# Substitutions in a minibinder against PhnG

The target is the phosphonate C-P lyase system protein PhnG from Bacillaceae.

Target sequence: MKRNRRMRILIEGSRDIPKNLAHEIEKNHSLEIIMKPQGALTMIKMRETAKKTLFYLGEVLVTECKVKVSNQVGIGIVTGMEEDLAYQLAVIDAAFKAELSEINEWIPLLEEEEKQMIAAKRLDAAIIQKTKVNFETMDV

Starting binder sequence: GMRFLRSEAEFFEGRDENGNLIYVARVTAFFLNDQGEIEQQIFIYRDPSEQLAEDSAEDAMVALEALK

Co-folded model of the target and the binder:
Amino acid sequence: MKRNRRMRILIEGSRDIPKNLAHEIEKNHSLEIIMKPQGALTMIKMRETAKKTLFYLGEVLVTECKVKVSNQVGIGIVTGMEEDLAYQLAVIDAAFKAELSEINEWIPLLEEEEKQMIAAKRLDAAIIQKTKVNFETMDV
Amino acid sequence: GMRFLRSEAEFFEGRDENGNLIYVARVTAFFLNDQGEIEQQIFIYRDPSEQLAEDSAEDAMVALEALK
């Protein structure tokens, strides 16, 4: 399972999954916090001028965490004020990098969650498309 | 509001304050504002490990995609 695929599932899926998986690692392994969960505000303001300076008007808050498990560093990054989730993602990432035996049971669980997420997205897309057609018909 | 459109990552090598090699990942996030203008936000990740800098950029891009 590719790293970006599992991260998407953990961020967009049920919040119980990252919580339960991270808890399993906490119970069975030593864990070192490298960077405790903290907000990182990244805002670069560039003024648009004849010198091609850009002006940034908004910001996106991210929460970042780094942990070490079995000599592997895991990273968790999520938008918003999400200290628990950032920590849980970091723990799970470290577990995957360390190839811990718990992962063998995790992969089928993550694949099932992904199937449910895809099914939910297809239902939402069908509802949105139906609404869009109704608006276009009314305008004509 | 602002609507997330896409993100891009760029990778660089640099030096820290001690002259040691450091890897830098720059993630640029593109948003559409209510006036139809493109706005950018930039996230910078620095690490002595190339893999950890790359992982940070990947994670930032995945987290941003969840805004869609």

Every structure and binding outcome described here is a computed prediction, and none has been measured.

Round 1. The binder receives Phe31Tyr + Ser56Ile. Phe31, on its second strand, rests against target Val60, while Ser56, on its helix, grazes target Ile75 and Ile77. With these substitutions, the complex is predicted to form far less readily, so the starting sequence remains the working design. The variant has no reliable placement on the target. Either the added hydroxyl or the branched isoleucine may fit poorly, but their effects cannot be separated.

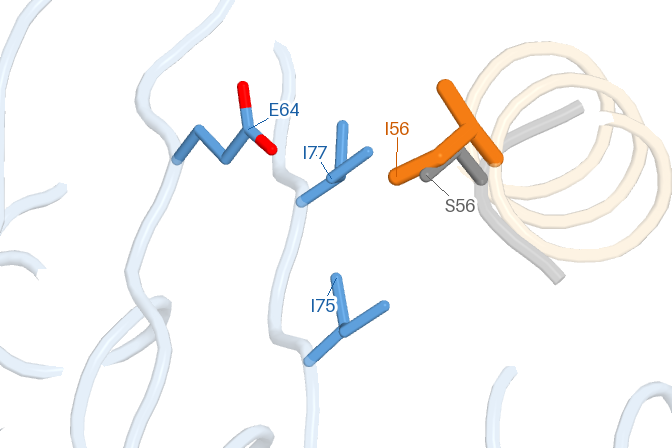
Binder substitution Ser56Ile, with the old side chain in gray, the new one in orange, and target Glu64, Ile75 and Ile77 in blue. Here and below, any dashes link polar atoms that lie close in one sampled model; the text follows the consensus of the predictions, so the two can differ.

Round 2. Leu52Thr replaces a helix leucine that lies against target Val73 and Ile75. The model reports greatly impaired binding, and leucine stays. No dependable bound structure emerges. Threonine is shorter and more polar, so it probably covers this hydrophobic patch less well, and it is also less suited to a helix.

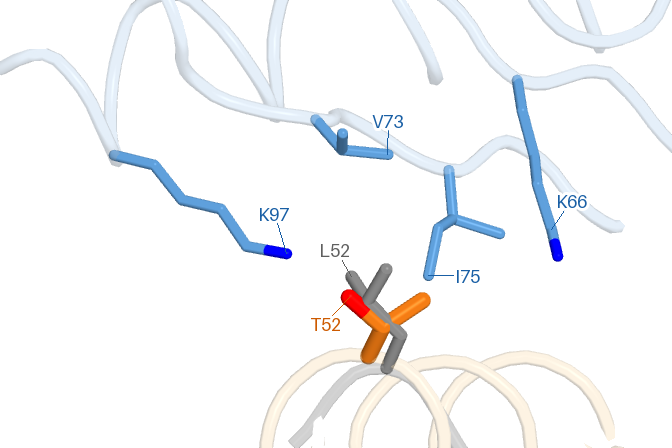
Leu52Thr, shown with target Lys66, Val73, Ile75 and Lys97.

Round 3. Gln41Met alters the binder's third strand, where glutamine lies along target Gly58, Glu59 and Val60 and hydrogen-bonds to their backbone. Compared with the working design, the variant gives much looser predicted binding and is set aside. Its position on the target is uncertain. Methionine is similar in length but has no amide, which suggests that the hydrogen bonds are what matter here.

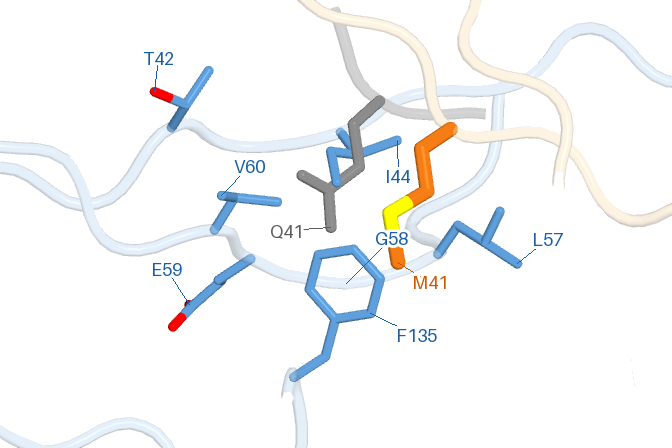
Gln41Met among target residues including Leu57, Gly58, Glu59 and Val60.

Round 4. Phe43Trp + Glu58Trp changes both the third strand and the helix. Binder Phe43 contacts target Thr42, Val60 and Val62, while binder Glu58 forms a salt bridge with target Arg3 and touches target Asn4. The prediction is a large regression from the working design, and neither substitution is kept. The model cannot place the variant with confidence. Crowding at position 43, loss of the salt bridge, or both could be responsible.

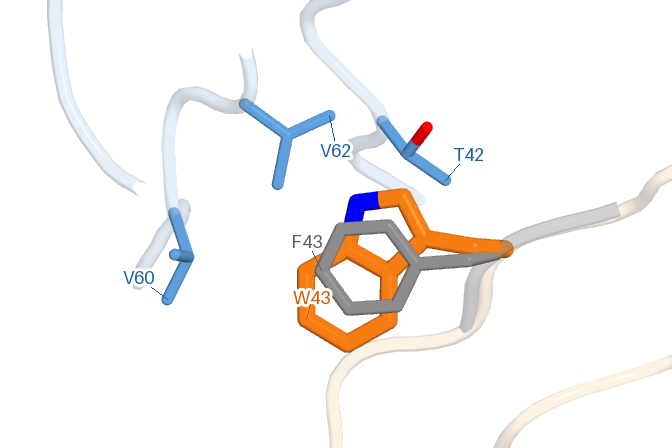
Phe43Trp laid onto the earlier design's pose, with target Thr42, Val60 and Val62.

Round 5. Met2Lys + Gln40Met replaces a loop methionine that brushes target Gly58 and a third-strand glutamine with no consistent target contact. Swapping in the pair is expected to leave a weaker binder, so the working design stands. Lys2 lightly touches target Gly58 and Glu59, and Met40 gains packing against target Met46. These contacts do not explain the decline.

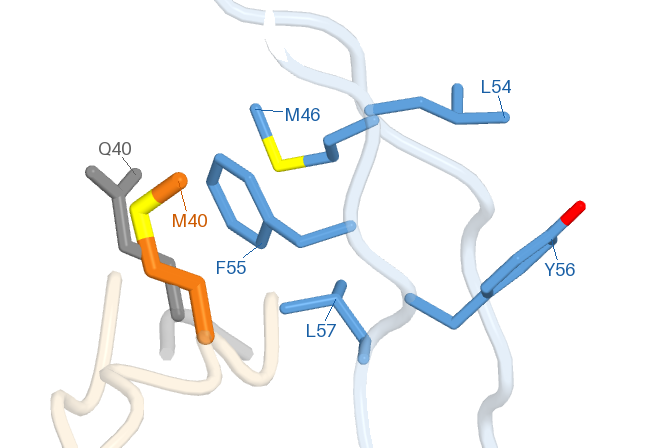
Gln40Met, shown with target Met46, Leu54, Phe55, Tyr56 and Leu57.

Round 6. Ser56Phe changes only the helix serine that skims target Ile75 and Ile77. If the binder takes this substitution, its complex is predicted to form far less readily, and serine is retained. No convincing bound arrangement is found. Although the neighboring isoleucines are hydrophobic, there is probably too little room between helix and target for an aromatic ring.

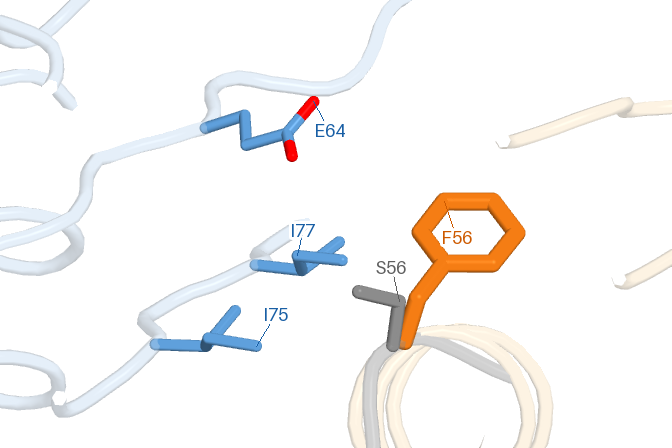
Ser56Phe laid onto the earlier design's pose, with target Glu64, Ile75 and Ile77.

Round 7. Ala60Leu enlarges a helix residue that only just reaches target Ile77. The model reports improved binding, and Leu60 enters the working design. The leucine packs against target Val62 and Ile77, although binder Phe43 loses its contact with target Val60. The longer nonpolar side chain likely fills space over the target's strands that alanine leaves empty.

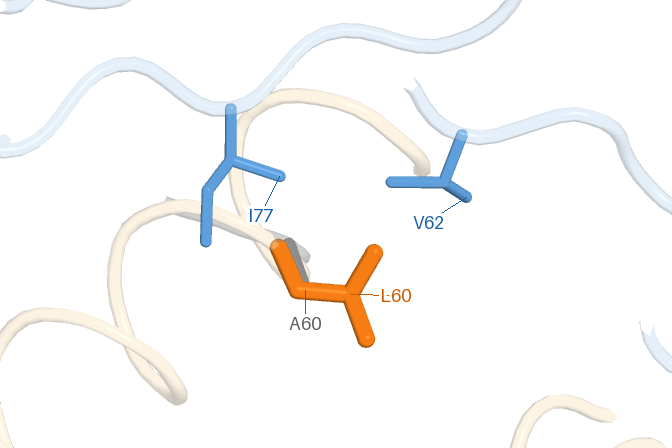
Ala60Leu beside target Val62 and Ile77.

Round 8. Glu39Ile + Leu64Gln alters residues at the fringe of the interface. Glu39, on the third strand, grazes target Tyr56 and Leu57, and Leu64, on the helix, grazes target Thr79. Relative to the working design, the pair produces much looser predicted binding and is dropped. The variant has no trustworthy pose, and the faint original contacts do not account for so large an effect.

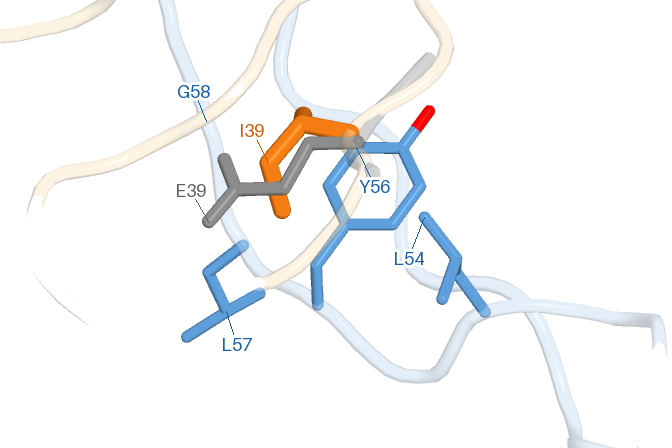
Glu39Ile laid onto the earlier design's pose, with target Leu54, Tyr56, Leu57 and Gly58.

Round 9. Asp59Thr + Ala63Thr changes successive turns of the helix. Asp59 forms a salt bridge with target Arg3 and touches target Ile77, while lying near the like charge of target Asp93. Ala63 rests on target Val78. The prediction is an improvement on the working design, and both substitutions are carried forward. Thr59 hydrogen-bonds to target Arg3 and contacts target Gly76 and Ile77. Thr63 lies against target Ile77 and Val78 and hydrogen-bonds to the backbone of target Thr79. Elsewhere, binder Phe43 gains packing with target Thr42 and binder Glu58 with target Arg3, while binder Leu60 loses target Val62. Relief of charge repulsion and the new backbone hydrogen bond may both help, though neither is tested alone.

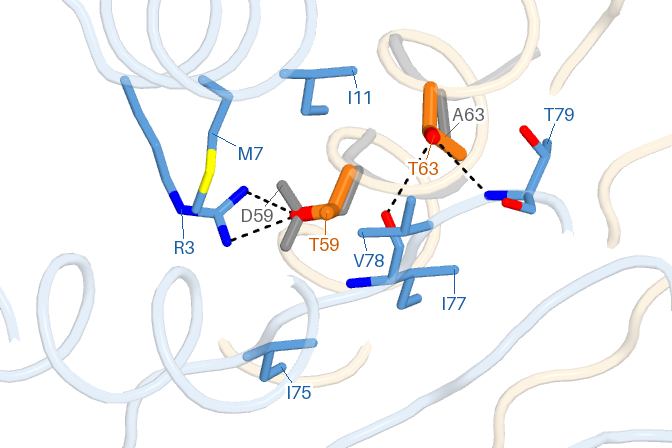
Asp59Thr + Ala63Thr among target residues including Arg3, Ile77, Val78 and Thr79.

Round 10. Gln51Glu + Leu52Trp replaces adjacent helix residues. Gln51 brushes target Lys97, and Leu52 covers target Val73 and Ile75. Swapping in the pair is expected to leave a much weaker binder, and it is not adopted. Glu51 forms a salt bridge with target Lys97, while Trp52 keeps target Val73 but loses target Ile75. Together with round 2, this suggests that the patch suits leucine's size and shape, although Glu51 may share responsibility.

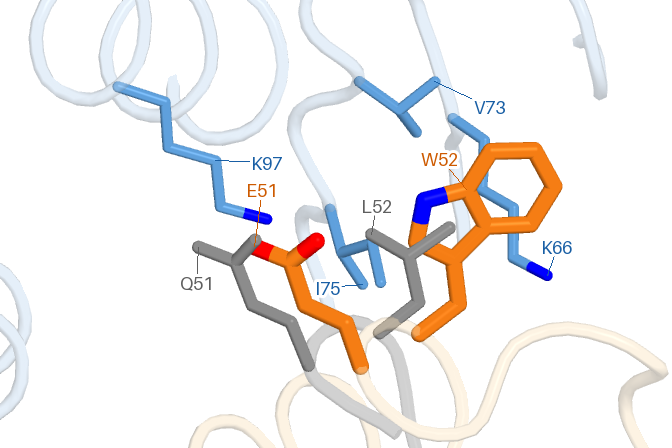
Gln51Glu + Leu52Trp, shown with target Lys66, Val73, Ile75 and Lys97.

Round 11. Ser56Ile + Thr63Ser enlarges one helix residue and trims another. Ser56 skims target Ile75 and Ile77, while Thr63 contacts target Ile77 and Val78 and bonds to the backbone of target Thr79. With this pair, the complex is predicted to form far less readily, and the working design is unchanged. Ile56 packs against both target isoleucines. Ser63 keeps target Val78 and the backbone bond and adds a hydrogen bond to target Thr79, but loses target Ile77. Binder Tyr45 also loses target Ile77 while gaining a hydrogen bond to target Lys66, and binder Phe43 and Thr59 pick up target Val60 and Met7, respectively. As in rounds 1 and 6, bulk at position 56 may disturb the fit, though the methyl group removed at 63 could also matter.

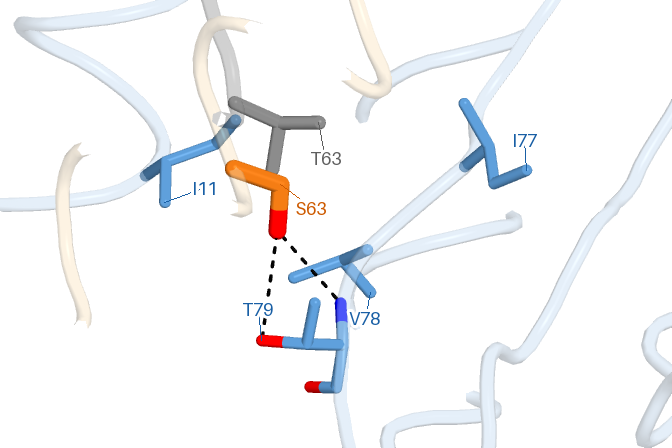
Thr63Ser beside target Ile11, Ile77, Val78 and Thr79.

Round 12. Ser49Asn changes a loop residue with no persistent target contact. The model reports essentially unaltered binding, and serine stays. Asparagine makes no lasting contact either, so the exchange of small polar residues probably lies too far from the target to matter.

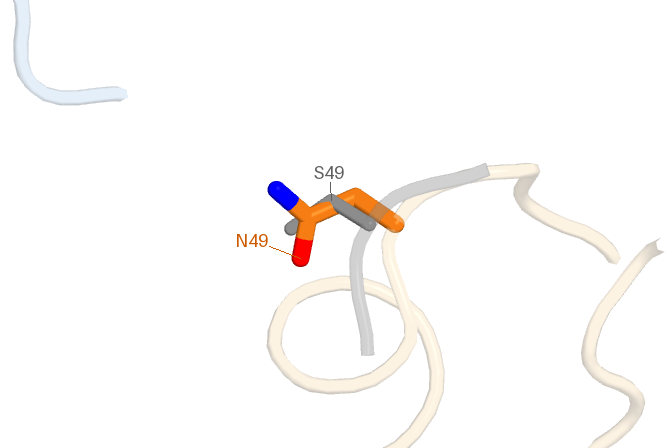
Ser49Asn, with no target residue near enough to be drawn.

Round 13. Thr63Tyr + Ala66Asn alters the end of the helix. Thr63 sits against target Ile77 and Val78 and bonds to the backbone of target Thr79, while Ala66 touches target Glu12. Compared with the working design, the pair gives much looser predicted binding and is discarded. No reliable complex is obtained. Tyrosine is probably too long to reproduce threonine's close hydrogen bond, and asparagine may weaken the helix, but neither effect is isolated.

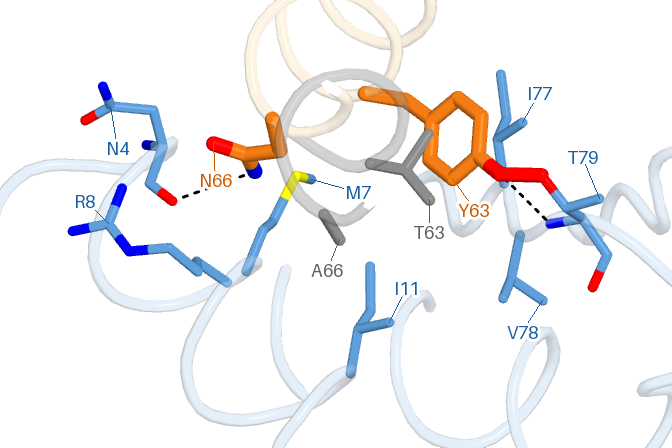
Thr63Tyr + Ala66Asn among target residues including Arg8, Ile11, Ile77, Val78 and Thr79.

Round 14. Asp47Ser replaces a third-strand aspartate that forms a salt bridge with target Lys66 in the starting design but only grazes it in the working design. The prediction is a large regression, so aspartate remains. Ser47 makes no consistent target contact. The negative charge probably matters even when direct contact is slight, since electrostatic attraction reaches farther than packing does.

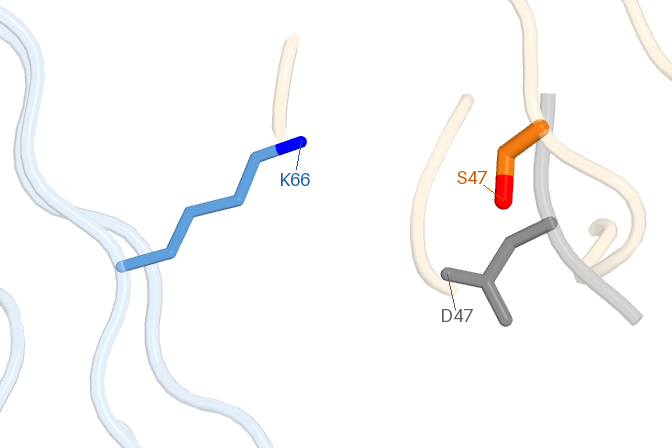
Asp47Ser, shown with target Lys66.

Round 15. Gln51Phe + Ala66Glu changes opposite ends of the helix, where Gln51 lightly touches target Lys97 and Ala66 rests against target Glu12. Swapping in the pair is expected to leave a far weaker binder, and neither substitution is kept. The bound arrangement is uncertain. Repulsion between binder Glu66 and target Glu12 is a plausible cause, but the phenylalanine cannot be excluded.

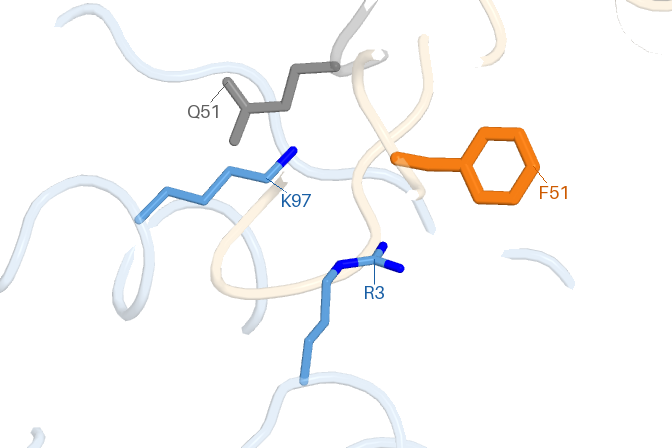
Gln51Phe laid onto the earlier design's pose, with target Arg3 and Lys97.

Round 16. Thr59Ser removes a methyl group from the helix residue that hydrogen-bonds to target Arg3 and contacts target Gly76 and Ile77. With this substitution, the complex is predicted to form more readily, and Ser59 joins the working design. Serine keeps the hydrogen bond and the contact with target Ile77 but no longer packs against target Gly76. Binder Thr63 gains packing with target Thr79. The smaller, unbranched side chain may let the helix settle more comfortably while preserving the hydroxyl.

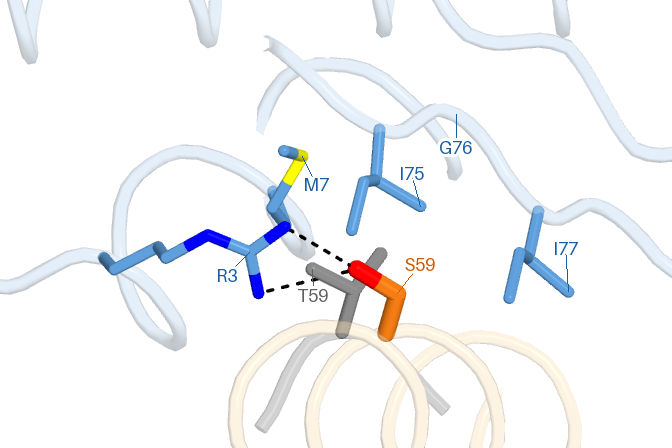
Thr59Ser beside target Arg3, Met7, Ile75, Gly76 and Ile77.

Round 17. Met2Leu changes a loop residue that has no stable target contact in the working design. The model reports about the same binding, and methionine stays. Leucine does not engage the target either, which probably explains why the exchange has little effect.

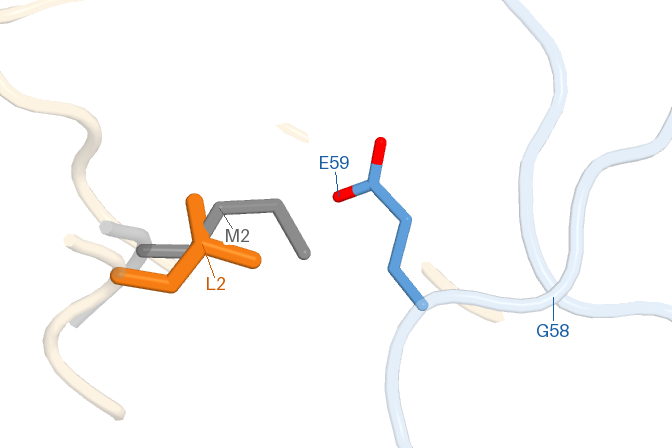
Met2Leu, shown with target Gly58 and Glu59.

The best design overall carries Asp59Ser + Ala60Leu + Ala63Thr. Its interface is modelled with confidence, and its predicted binding is far better than that of the starting design.

Final binder sequence: GMRFLRSEAEFFEGRDENGNLIYVARVTAFFLNDQGEIEQQIFIYRDPSEQLAEDSAESLMVTLEALK

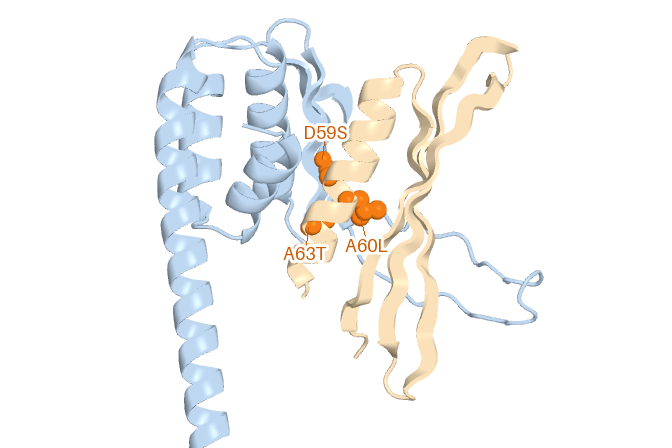
The whole final complex, with the target in pale blue, the binder in pale orange, and the side chains that differ from the start as orange spheres.

The predictions favor a binder that covers the target's hydrophobic strands with closely fitted side chains. Binder Leu52 lies on target Val73 and Ile75, binder Leu60 and Tyr45 on target Ile77, and binder Phe43 on target Val62. Small hydroxyl-bearing residues suit the neighboring helix positions: serine at 59 bonds to target Arg3, and threonine at 63, although never tested alone, combines packing with hydrogen bonds to target Thr79.

Around this core, the predictions favor an amide at binder position 41 for the backbone of target Val60 and an acid at 47 for target Lys66. Binder Asp55 and Glu58 retain salt bridges to target Arg3, with Asp55 also reaching target Lys97, and binder Val62 and Ala66 rest on the target's N-terminal helix. None of these last positions is tested in isolation.

The predictions argue against bulk at binder position 56, a short polar residue at 52, and loss of the amide at 41 or the charge at 47. Larger aromatic residues at 43, 52, 58 or 63 and polar replacements for Ala66 also warrant caution, although that evidence comes only from paired substitutions.